# Fitting an antibody to an XRE family regulator

Look first at a tryptophan, set beside a tyrosine on a helix, in a site rich in arginine and lysine. It belongs to our target, an XRE family transcriptional regulator from Bacteroidales.

Here is the target: MTITQDGINITKRFFEAIEILRLDKYIRGVQTFTRNHGINYWNMMTIRKEPDKHILKPEYILWLCDDYNISLEWIMNGNGMFYKSKHNHD

And here is our starting antibody Fv: VH: EVQLVQSGAEVKEPGSSVKVSCKASGGDEDGAFLSWVRQAPGQGLEWMGVIIVDNRDPNYAQKFQGRVTITADESTTTVYMELSSLRSDDTALYYCARQFDEGSIDISDEERSDPWGQGTLVTVSS VL: AIRMTQSPSSLSASVGDRVTITCRASQSIKSYLNWYQQKPGKAPKVLIYGATGLASGVPSRFSGSGSGTDFTLTISRLQPEDFATYYCQQVLVGPYSFGGGTKVEIK

Backbone model:
Amino acid sequence: MTITQDGINITKRFFEAIEILRLDKYIRGVQTFTRNHGINYWNMMTIRKEPDKHILKPEYILWLCDDYNISLEWIMNGNGMFYKSKHNHD
Amino acid sequence: EVQLVQSGAEVKEPGSSVKVSCKASGGDEDGAFLSWVRQAPGQGLEWMGVIIVDNRDPNYAQKFQGRVTITADESTTTVYMELSSLRSDDTALYYCARQFDEGSIDISDEERSDPWGQGTLVTVSS
Amino acid sequence: AIRMTQSPSSLSASVGDRVTITCRASQSIKSYLNWYQQKPGKAPKVLIYGATGLASGVPSRFSGSGSGTDFTLTISRLQPEDFATYYCQQVLVGPYSFGGGTKVEIK
Repeated sequence: MTITQDGINITKRFFEAIEILRLDKYIRGVQTFTRNHGINYWNMMTIRKEPDKHILKPEYILWLCDDYNISLEWIMNGNGMFYKSKHNHD
Repeated sequence: EVQLVQSGAEVKEPGSSVKVSCKASGGDEDGAFLSWVRQAPGQGLEWMGVIIVDNRDPNYAQKFQGRVTITADESTTTVYMELSSLRSDDTALYYCARQFDEGSIDISDEERSDPWGQGTLVTVSS
Repeated sequence: AIRMTQSPSSLSASVGDRVTITCRASQSIKSYLNWYQQKPGKAPKVLIYGATGLASGVPSRFSGSGSGTDFTLTISRLQPEDFATYYCQQVLVGPYSFGGGTKVEIK
């Protein structure tokens, strides 16, 4: 079964978002997100390493965006600003 | 500085189980990855498994899948490794060790020591 | 699992020699490789993080190089306290496997 390039790119942007959050000091890494949502860390890291073989659950995208006020459009398309608004983040 | 102190040596019969503890002290264990590594007499290091202490998410080497269980008690900062169905070739020195992977961040190079426990000798009588 | 192949398995050297130990991964591990030193009766001690980063308190005669699949630990001027067994470990993805070790002995 072949995951499309759009699917691969969305998964990569999800993990790019985690790296941005880490650099902005909001989280320590992937384990912050997986702990907060009861997700198995090792399963998540498998998705990160093999995005052409494993589909990211769409609710993970929703949860990350809700947790940190991230633009859903940025994750899905790479368009626009990374964060929605400073006001919405607080 | 983080220090890892393991439980004492054990002598076991074949077919039994052993549970070794590893207590962390003197540091921040938030998000810590603790591995179990064994070394049979005269042999090299063999990685057994790891746990993320606060998530309690273990990962095991295939060789030990089904026989090893790694658990964590976050409140006491103690990790346990239980190996079941013991046989004579399980005789080894068992270490716990703090490990990091790409998910371990914010530890400066000057403070990074990656401590190991002192080791726990488990002898399985033949 | 990623297999780590270390060579040589042992070597004999004199104080002052330059010593080179290699480690090969069965697939790319980028730079996620650590080097350890173990003396008899002691727990291993980390020497090198991330292929090239010297751990705190480790003498500068130790250096690491490589990325991808091929890695090298070098001791530029071997000292009496350096006679030990050295291990590599990949730390990219669990299981975090070790190489088979290299014993450095007095010639």

All structures and binding effects here are computed estimates, untested by experiment. H: and L: mark the binder's heavy and light chains, target residues carry no prefix, and numbering runs sequentially along each chain.

At the start, H:Phe33, H:Val50, H:Ile52, H:Asn59 and L:Tyr96 surround that tryptophan, Trp42. Each mutant is built on the best design so far, the baseline.

## 1. H:E102M

We begin with H:E102M, and predicted binding holds about level. The glutamate rests against Met45, but the methionine mutant cannot be placed reliably, so contacts offer no explanation. We keep the glutamate.

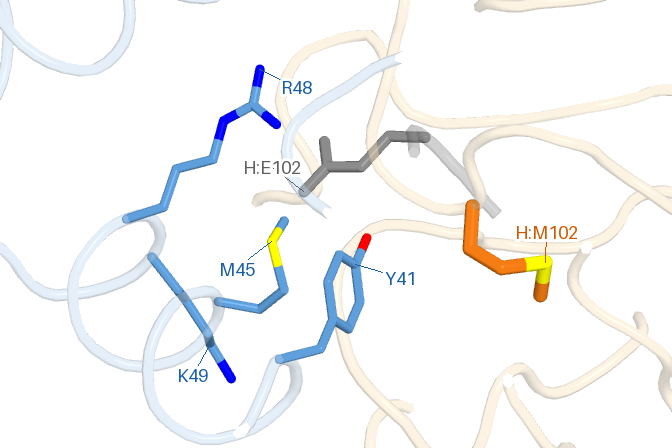
H:E102M near Met45 and Arg48, with the old side chain gray, the new one orange and target residues blue. Throughout, dashed lines are the polar contacts of just the one model drawn; only those that persist from model to model count as bonds in the text.

## 2. H:I52A + L:K30R + L:L92N

We try H:I52A + L:K30R + L:L92N, and modelled binding rises. The smaller H:Ala52 touches Gln31 and Tyr41, where isoleucine touched Tyr41 and Trp42. The pose shifts, and the backbones of H:Asp54 and H:Asn55 gain hydrogen bonds to Gln31.

Those gains may outweigh the costs: L:Arg30 approaches the like-charged Arg48, L:Asn92 drops a backbone bond to Lys49, and H:Asp30 loses its salt bridge to Arg35. All three swaps carry forward.

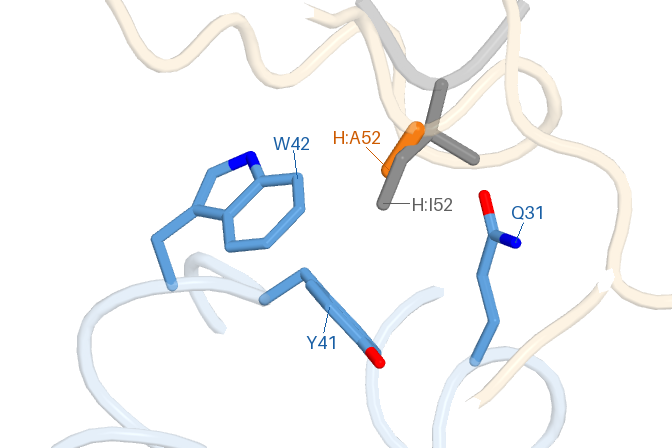
H:I52A beside Gln31, Tyr41 and Trp42.

## 3. H:D30S + H:D57L

The H:D30S + H:D57L change sharply decreases predicted affinity. In the baseline, H:Asp30 now pairs with Arg28, while H:Asp57 hydrogen-bonds to the Tyr41 backbone, which a leucine side chain cannot do. No dependable pose emerges, and either loss could matter.

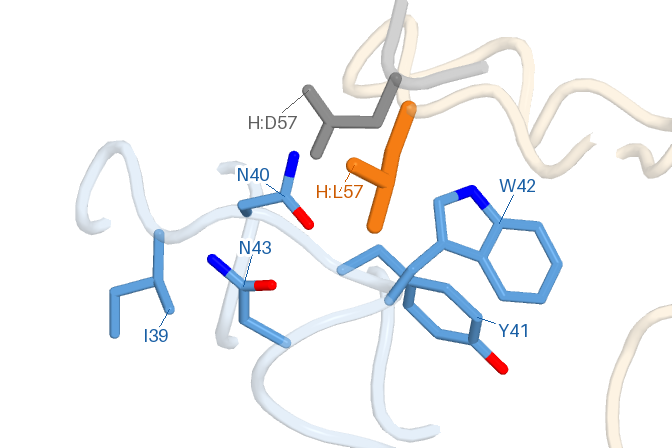
H:D57L overlaid on the earlier pose, near Asn40, Tyr41 and Trp42.

## 4. H:G31D + H:F33M

The H:G31D + H:F33M mutant is predicted to bind more tightly than the baseline. Glycine only grazed Gln31; aspartate nestles against Gly29, Val30 and Gln31, hydrogen-bonding to the backbone of the latter two. A helix begins here, and its exposed amides plausibly welcome a carboxylate.

H:Met33 keeps the contacts with Tyr41 and Trp42. As the pose shifts, H:Glu29 and H:Asp54 engage Arg28, and H:Asp101 loses its bond to Tyr41. We keep both swaps.

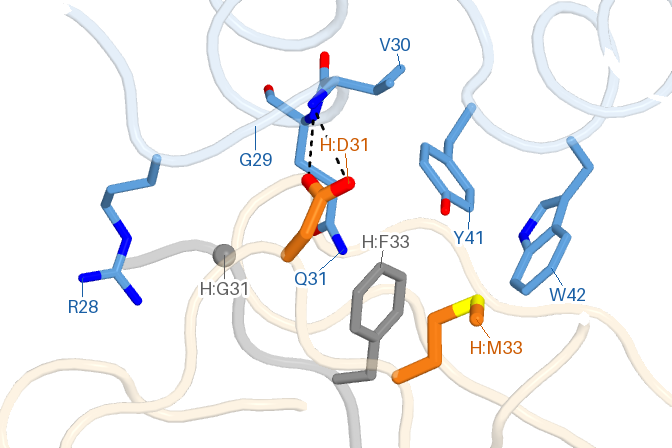
H:G31D + H:F33M with Arg28 through Gln31, Tyr41 and Trp42.

## 5. H:D28T + H:D30L + H:D101L

With H:D28T + H:D30L + H:D101L in place, predicted binding falls far below the baseline. H:Asp28 and H:Asp30 form salt bridges with Arg28, and H:Asp101 with Lys49. The mutant has no settled pose, perhaps because so much complementary charge disappears together.

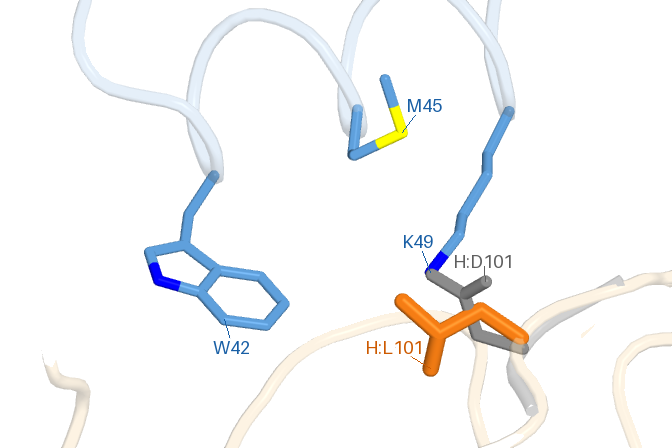
H:D101L overlaid on the earlier pose, near Trp42, Met45 and Lys49.

## 6. H:I51K + H:D54G + L:Y32L

We evaluate H:I51K + H:D54G + L:Y32L, and computed binding is far weaker. H:Ile51 only brushes Trp42, but H:Asp54 pairs with Arg28 and L:Tyr32 lies against Lys49. Removing an acid while adding a lysine probably suits this basic surface poorly, though the new contacts are uncertain.

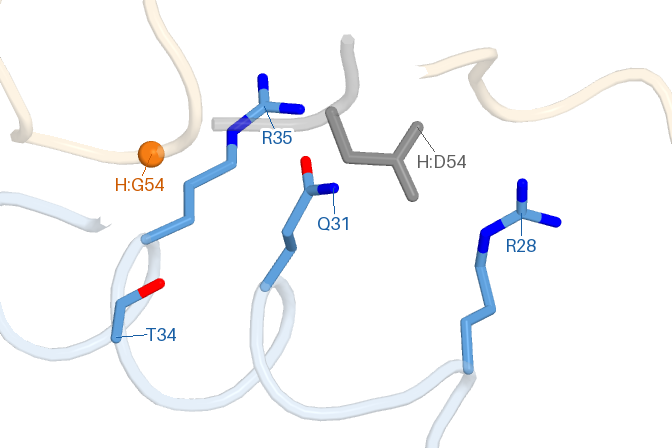
H:D54G overlaid on the earlier pose, near Arg28, Gln31 and Arg35.

## 7. H:D54R + H:R56P + H:I105L

For H:D54R + H:R56P + H:I105L, predicted binding worsens. Proline removes a positive charge near Arg35, but H:Arg54 puts one near both Arg28 and Arg35, replacing a salt bridge. Its new hydrogen bond to Thr32 apparently cannot compensate, and H:Asp57 also lets go of Tyr41. Neither residue at H:105 makes steady contact.

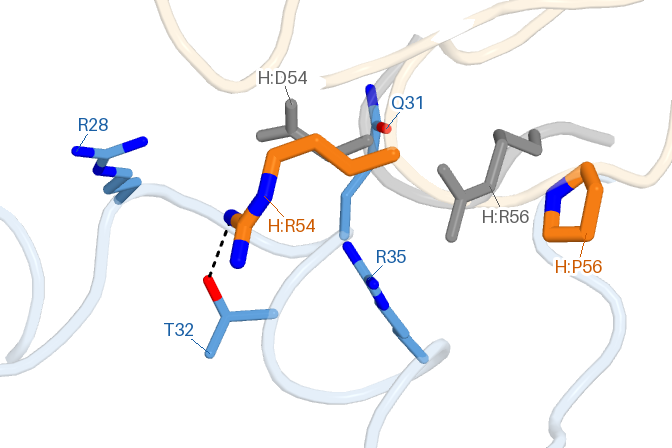
H:D54R + H:R56P with Arg28, Gln31, Thr32 and Arg35.

## 8. H:D28N + H:D30N + L:V91I

We try H:D28N + H:D30N + L:V91I, and modelled binding drops steeply. Asparagine keeps aspartate's shape without its charge, suggesting that Arg28 needs an acidic partner. But the pose is unresolved, and L:Val91, whose backbone bonds to Lys49, changes too.

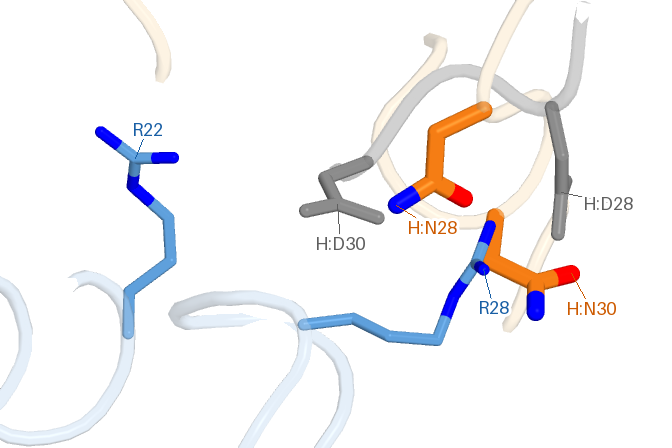
H:D28N + H:D30N overlaid on the earlier pose, near Arg22 and Arg28.

## 9. H:D28T + H:D101L + H:E102A

The H:D28T + H:D101L + H:E102A change greatly decreases predicted affinity. It removes salt-bridge partners of Arg28 and Lys49, plus a glutamate with no lasting contact. Lost attraction is a reasonable guess, though we have no trustworthy pose to check.

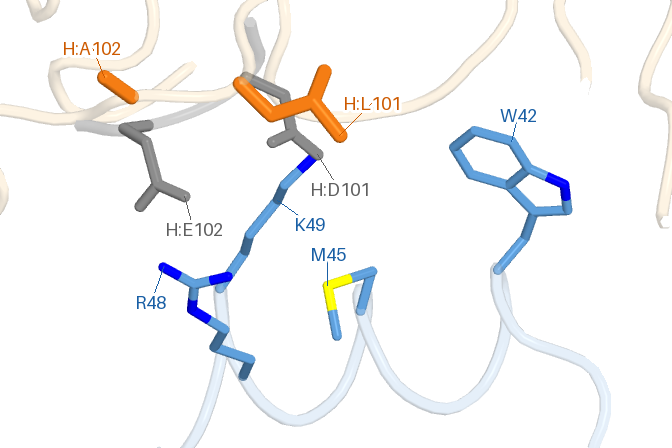
H:D101L + H:E102A overlaid on the earlier pose, near Met45, Arg48 and Lys49.

## 10. H:N55A

The H:N55A mutant is expected to bind more tightly than the baseline. Alanine gives up asparagine's contacts with Thr34, Arg35 and Tyr41 but keeps those with Gln31, and H:Asp54 now presses against Arg28. Perhaps a small side chain lets the loop settle better. This becomes our baseline.

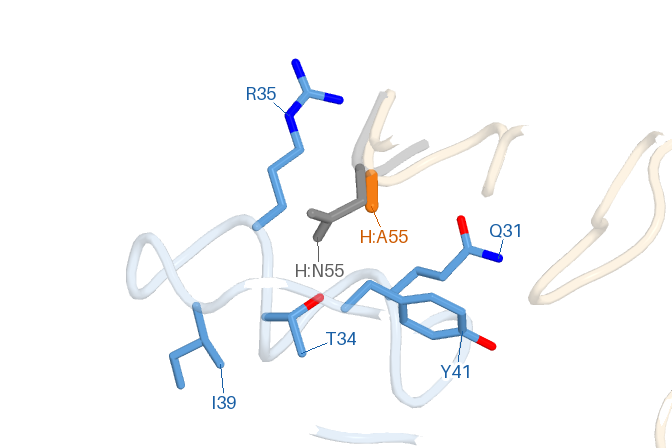
H:N55A with Gln31, Thr34, Arg35 and Tyr41.

## 11. H:D31W

With H:D31W in place, the binder falls far short of the baseline in prediction. Tryptophan keeps none of aspartate's hold on Gly29 through Gln31, and neighboring acids lose bonds to Arg28 and Arg22. The bulky ring seems to dislodge the loop.

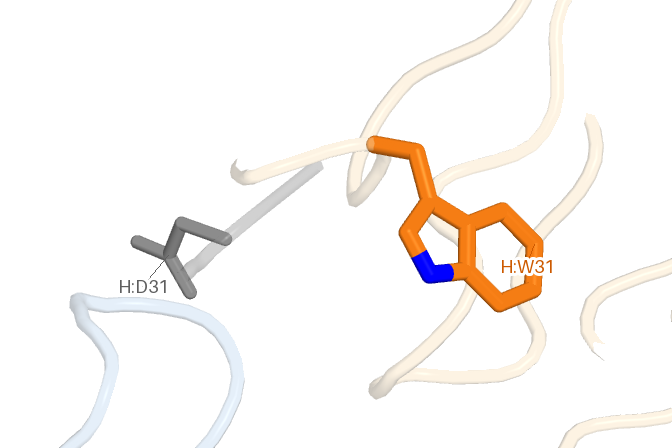
H:D31W, with the old binder overlaid on the new pose and no target residue near enough to draw.

## 12. H:D28T + H:G103V + H:D109P

We evaluate H:D28T + H:G103V + H:D109P, and computed binding is stronger. Where glycine made no steady contact, H:Val103 meets Met45 and Arg48, plausibly adding nonpolar packing. H:Thr28 trades its salt bridge for a backbone hydrogen bond to Arg28, so that charge appears dispensable. H:109 stays off the interface. All three swaps carry forward.

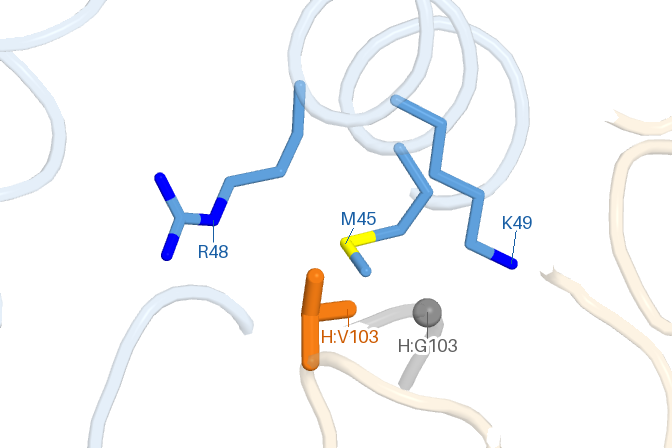
H:G103V near Met45, Arg48 and Lys49, with the old binder overlaid on the new pose.

## 13. H:T28W + H:D30Q + H:V103W

For H:T28W + H:D30Q + H:V103W, predicted binding worsens greatly. H:Trp28 keeps the backbone bond, but H:Gln30 forfeits salt bridges to Arg22 and Arg28. H:Trp103 reaches further, to Phe15 and Val30, while H:Met33 loses Tyr41 and H:Ala52 loses Trp42. Added bulk may cost fit elsewhere.

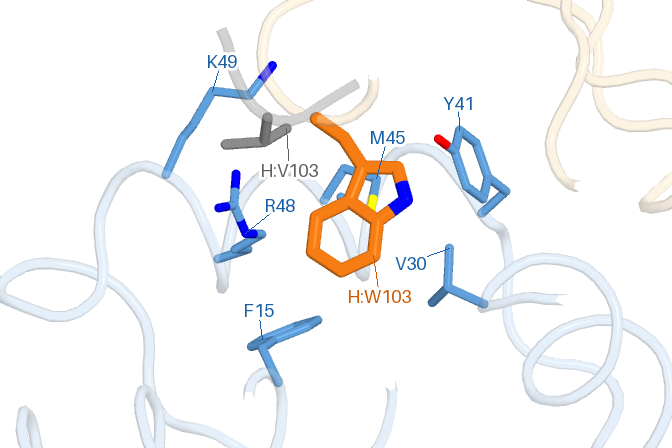
H:V103W with Phe15, Val30, Met45 and Arg48.

## 14. H:D30Y + H:A55Y + H:V103D

We try H:D30Y + H:A55Y + H:V103D, and modelled binding plunges. The swaps take an acid from Arg22 and Arg28, put a large ring beside Gln31, and replace the valine against Met45 with a charge. Any could hurt, and the mutant's placement is unclear.

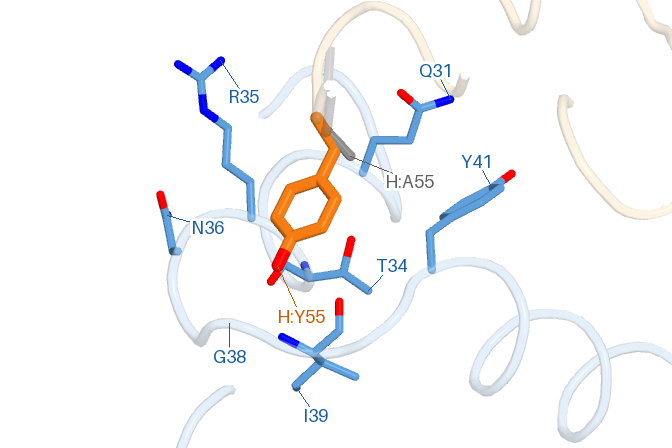
H:A55Y overlaid on the earlier pose, near Gln31, Thr34 and Arg35.

## 15. H:D31K

The H:D31K change sharply decreases predicted affinity. Lysine lies against Arg28 and keeps its own backbone bond to Gln31, but cannot accept hydrogen bonds from the target's backbone. H:Thr28 and H:Glu29 also release Arg28, suggesting that the aspartate anchors this loop.

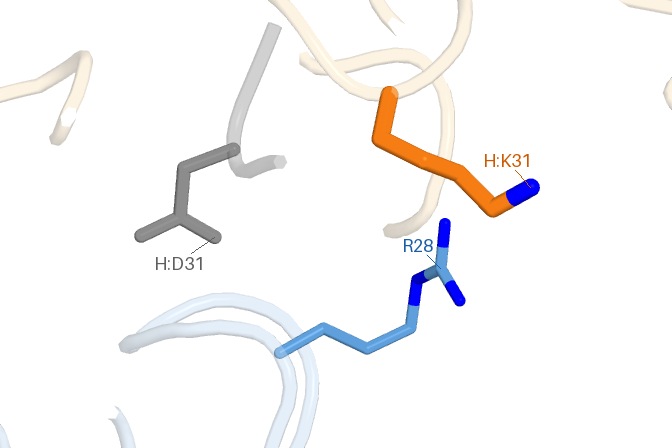
H:D31K beside Arg28, with the old binder overlaid on the new pose.

## 16. H:M33W + H:D54E + H:A55L

The H:M33W + H:D54E + H:A55L mutant is predicted to bind far less tightly. Every side chain grows: H:33 against Tyr41 and Trp42, H:54 and H:55 against Gln31. Charge is preserved, so crowding is plausible, though no reliable pose confirms it.

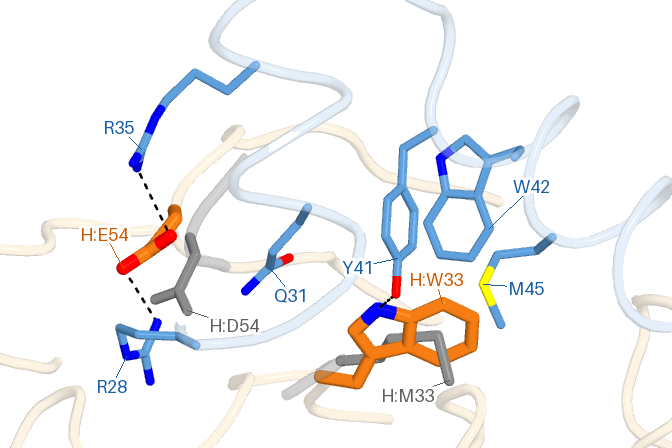
H:M33W + H:D54E with Arg28, Gln31, Tyr41 and Trp42.

## 17. H:E29P + H:D57G + H:I105V

With H:E29P + H:D57G + H:I105V in place, modelled binding trails the baseline widely. Proline may distort the backbone that bonds to Arg28, and glycine removes the carboxylate holding Tyr41's backbone. H:Ile105 has no stable contact to lose. The new arrangement remains uncertain.

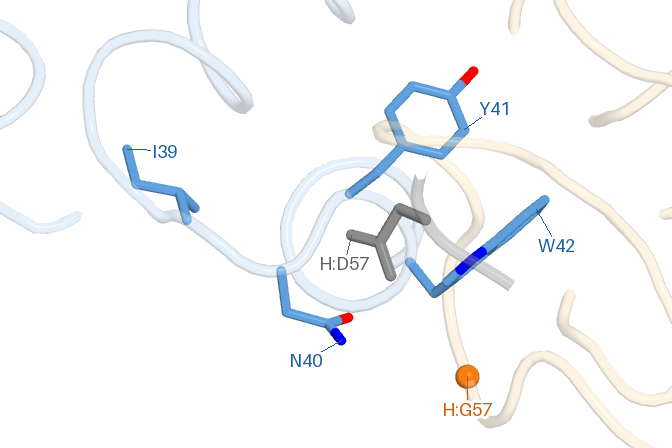
H:D57G overlaid on the earlier pose, near Ile39 through Trp42.

## 18. H:D30L + H:V53I + H:D101L

We evaluate H:D30L + H:V53I + H:D101L, and computed binding is much weaker. Leucines cannot replace the salt bridges to Arg22, Arg28 and Lys49. H:Val53 bonds to Gln31 through its backbone, so the lost acids seem likelier causes, though no clear pose emerges.

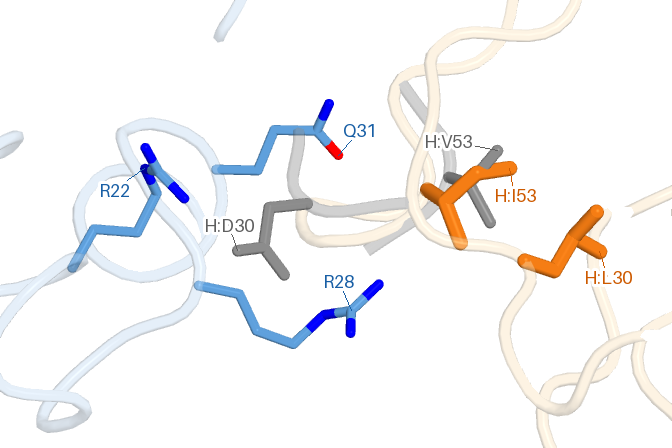
H:D30L + H:V53I overlaid on the earlier pose, near Arg22, Arg28 and Gln31.

## What this target wants

The best design is mutant 12, predicted to bind far better than the start, with a confidently modelled interface. It carries H:D28T + H:G31D + H:F33M + H:I52A + H:N55A + H:G103V + H:D109P + L:K30R + L:L92N.

Here is its sequence: VH: EVQLVQSGAEVKEPGSSVKVSCKASGGTEDDAMLSWVRQAPGQGLEWMGVIAVDARDPNYAQKFQGRVTITADESTTTVYMELSSLRSDDTALYYCARQFDEVSIDISPEERSDPWGQGTLVTVSS VL: AIRMTQSPSSLSASVGDRVTITCRASQSIRSYLNWYQQKPGKAPKVLIYGATGLASGVPSRFSGSGSGTDFTLTISRLQPEDFATYYCQQVNVGPYSFGGGTKVEIK

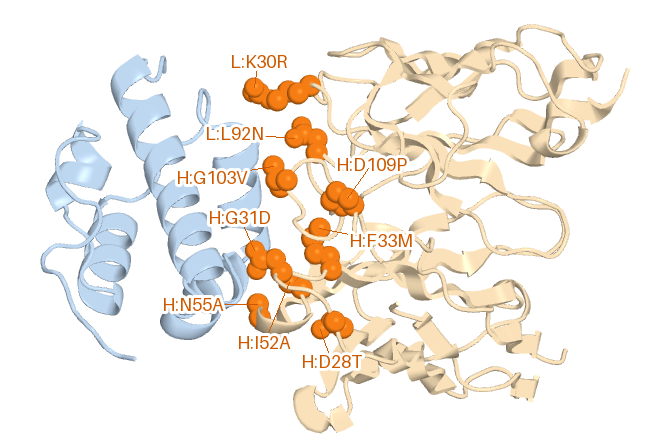
The final complex, with the target pale blue, the binder pale orange and side chains that differ from the start as orange spheres.

The predictions favor well-placed aspartates. The clearest is H:Asp31, against the backbone of Val30 and Gln31. H:Asp30 pairs with Arg22 and Arg28, H:Asp54 with Arg28, and H:Asp101 with Lys49, while H:Asp57 holds Tyr41's backbone. Mutants replacing these four all fare worse, though always alongside other swaps.

They also favor a small residue at H:55 and, with less direct support, modest nonpolar side chains elsewhere: H:Ala52 and H:Met33 against Tyr41 and Trp42, and H:Val103 against Met45 and Arg48. They argue against neutralizing the key acids, placing positive charge at H:31 or H:54, and crowding Gln31 or the aromatic pair with bulky side chains.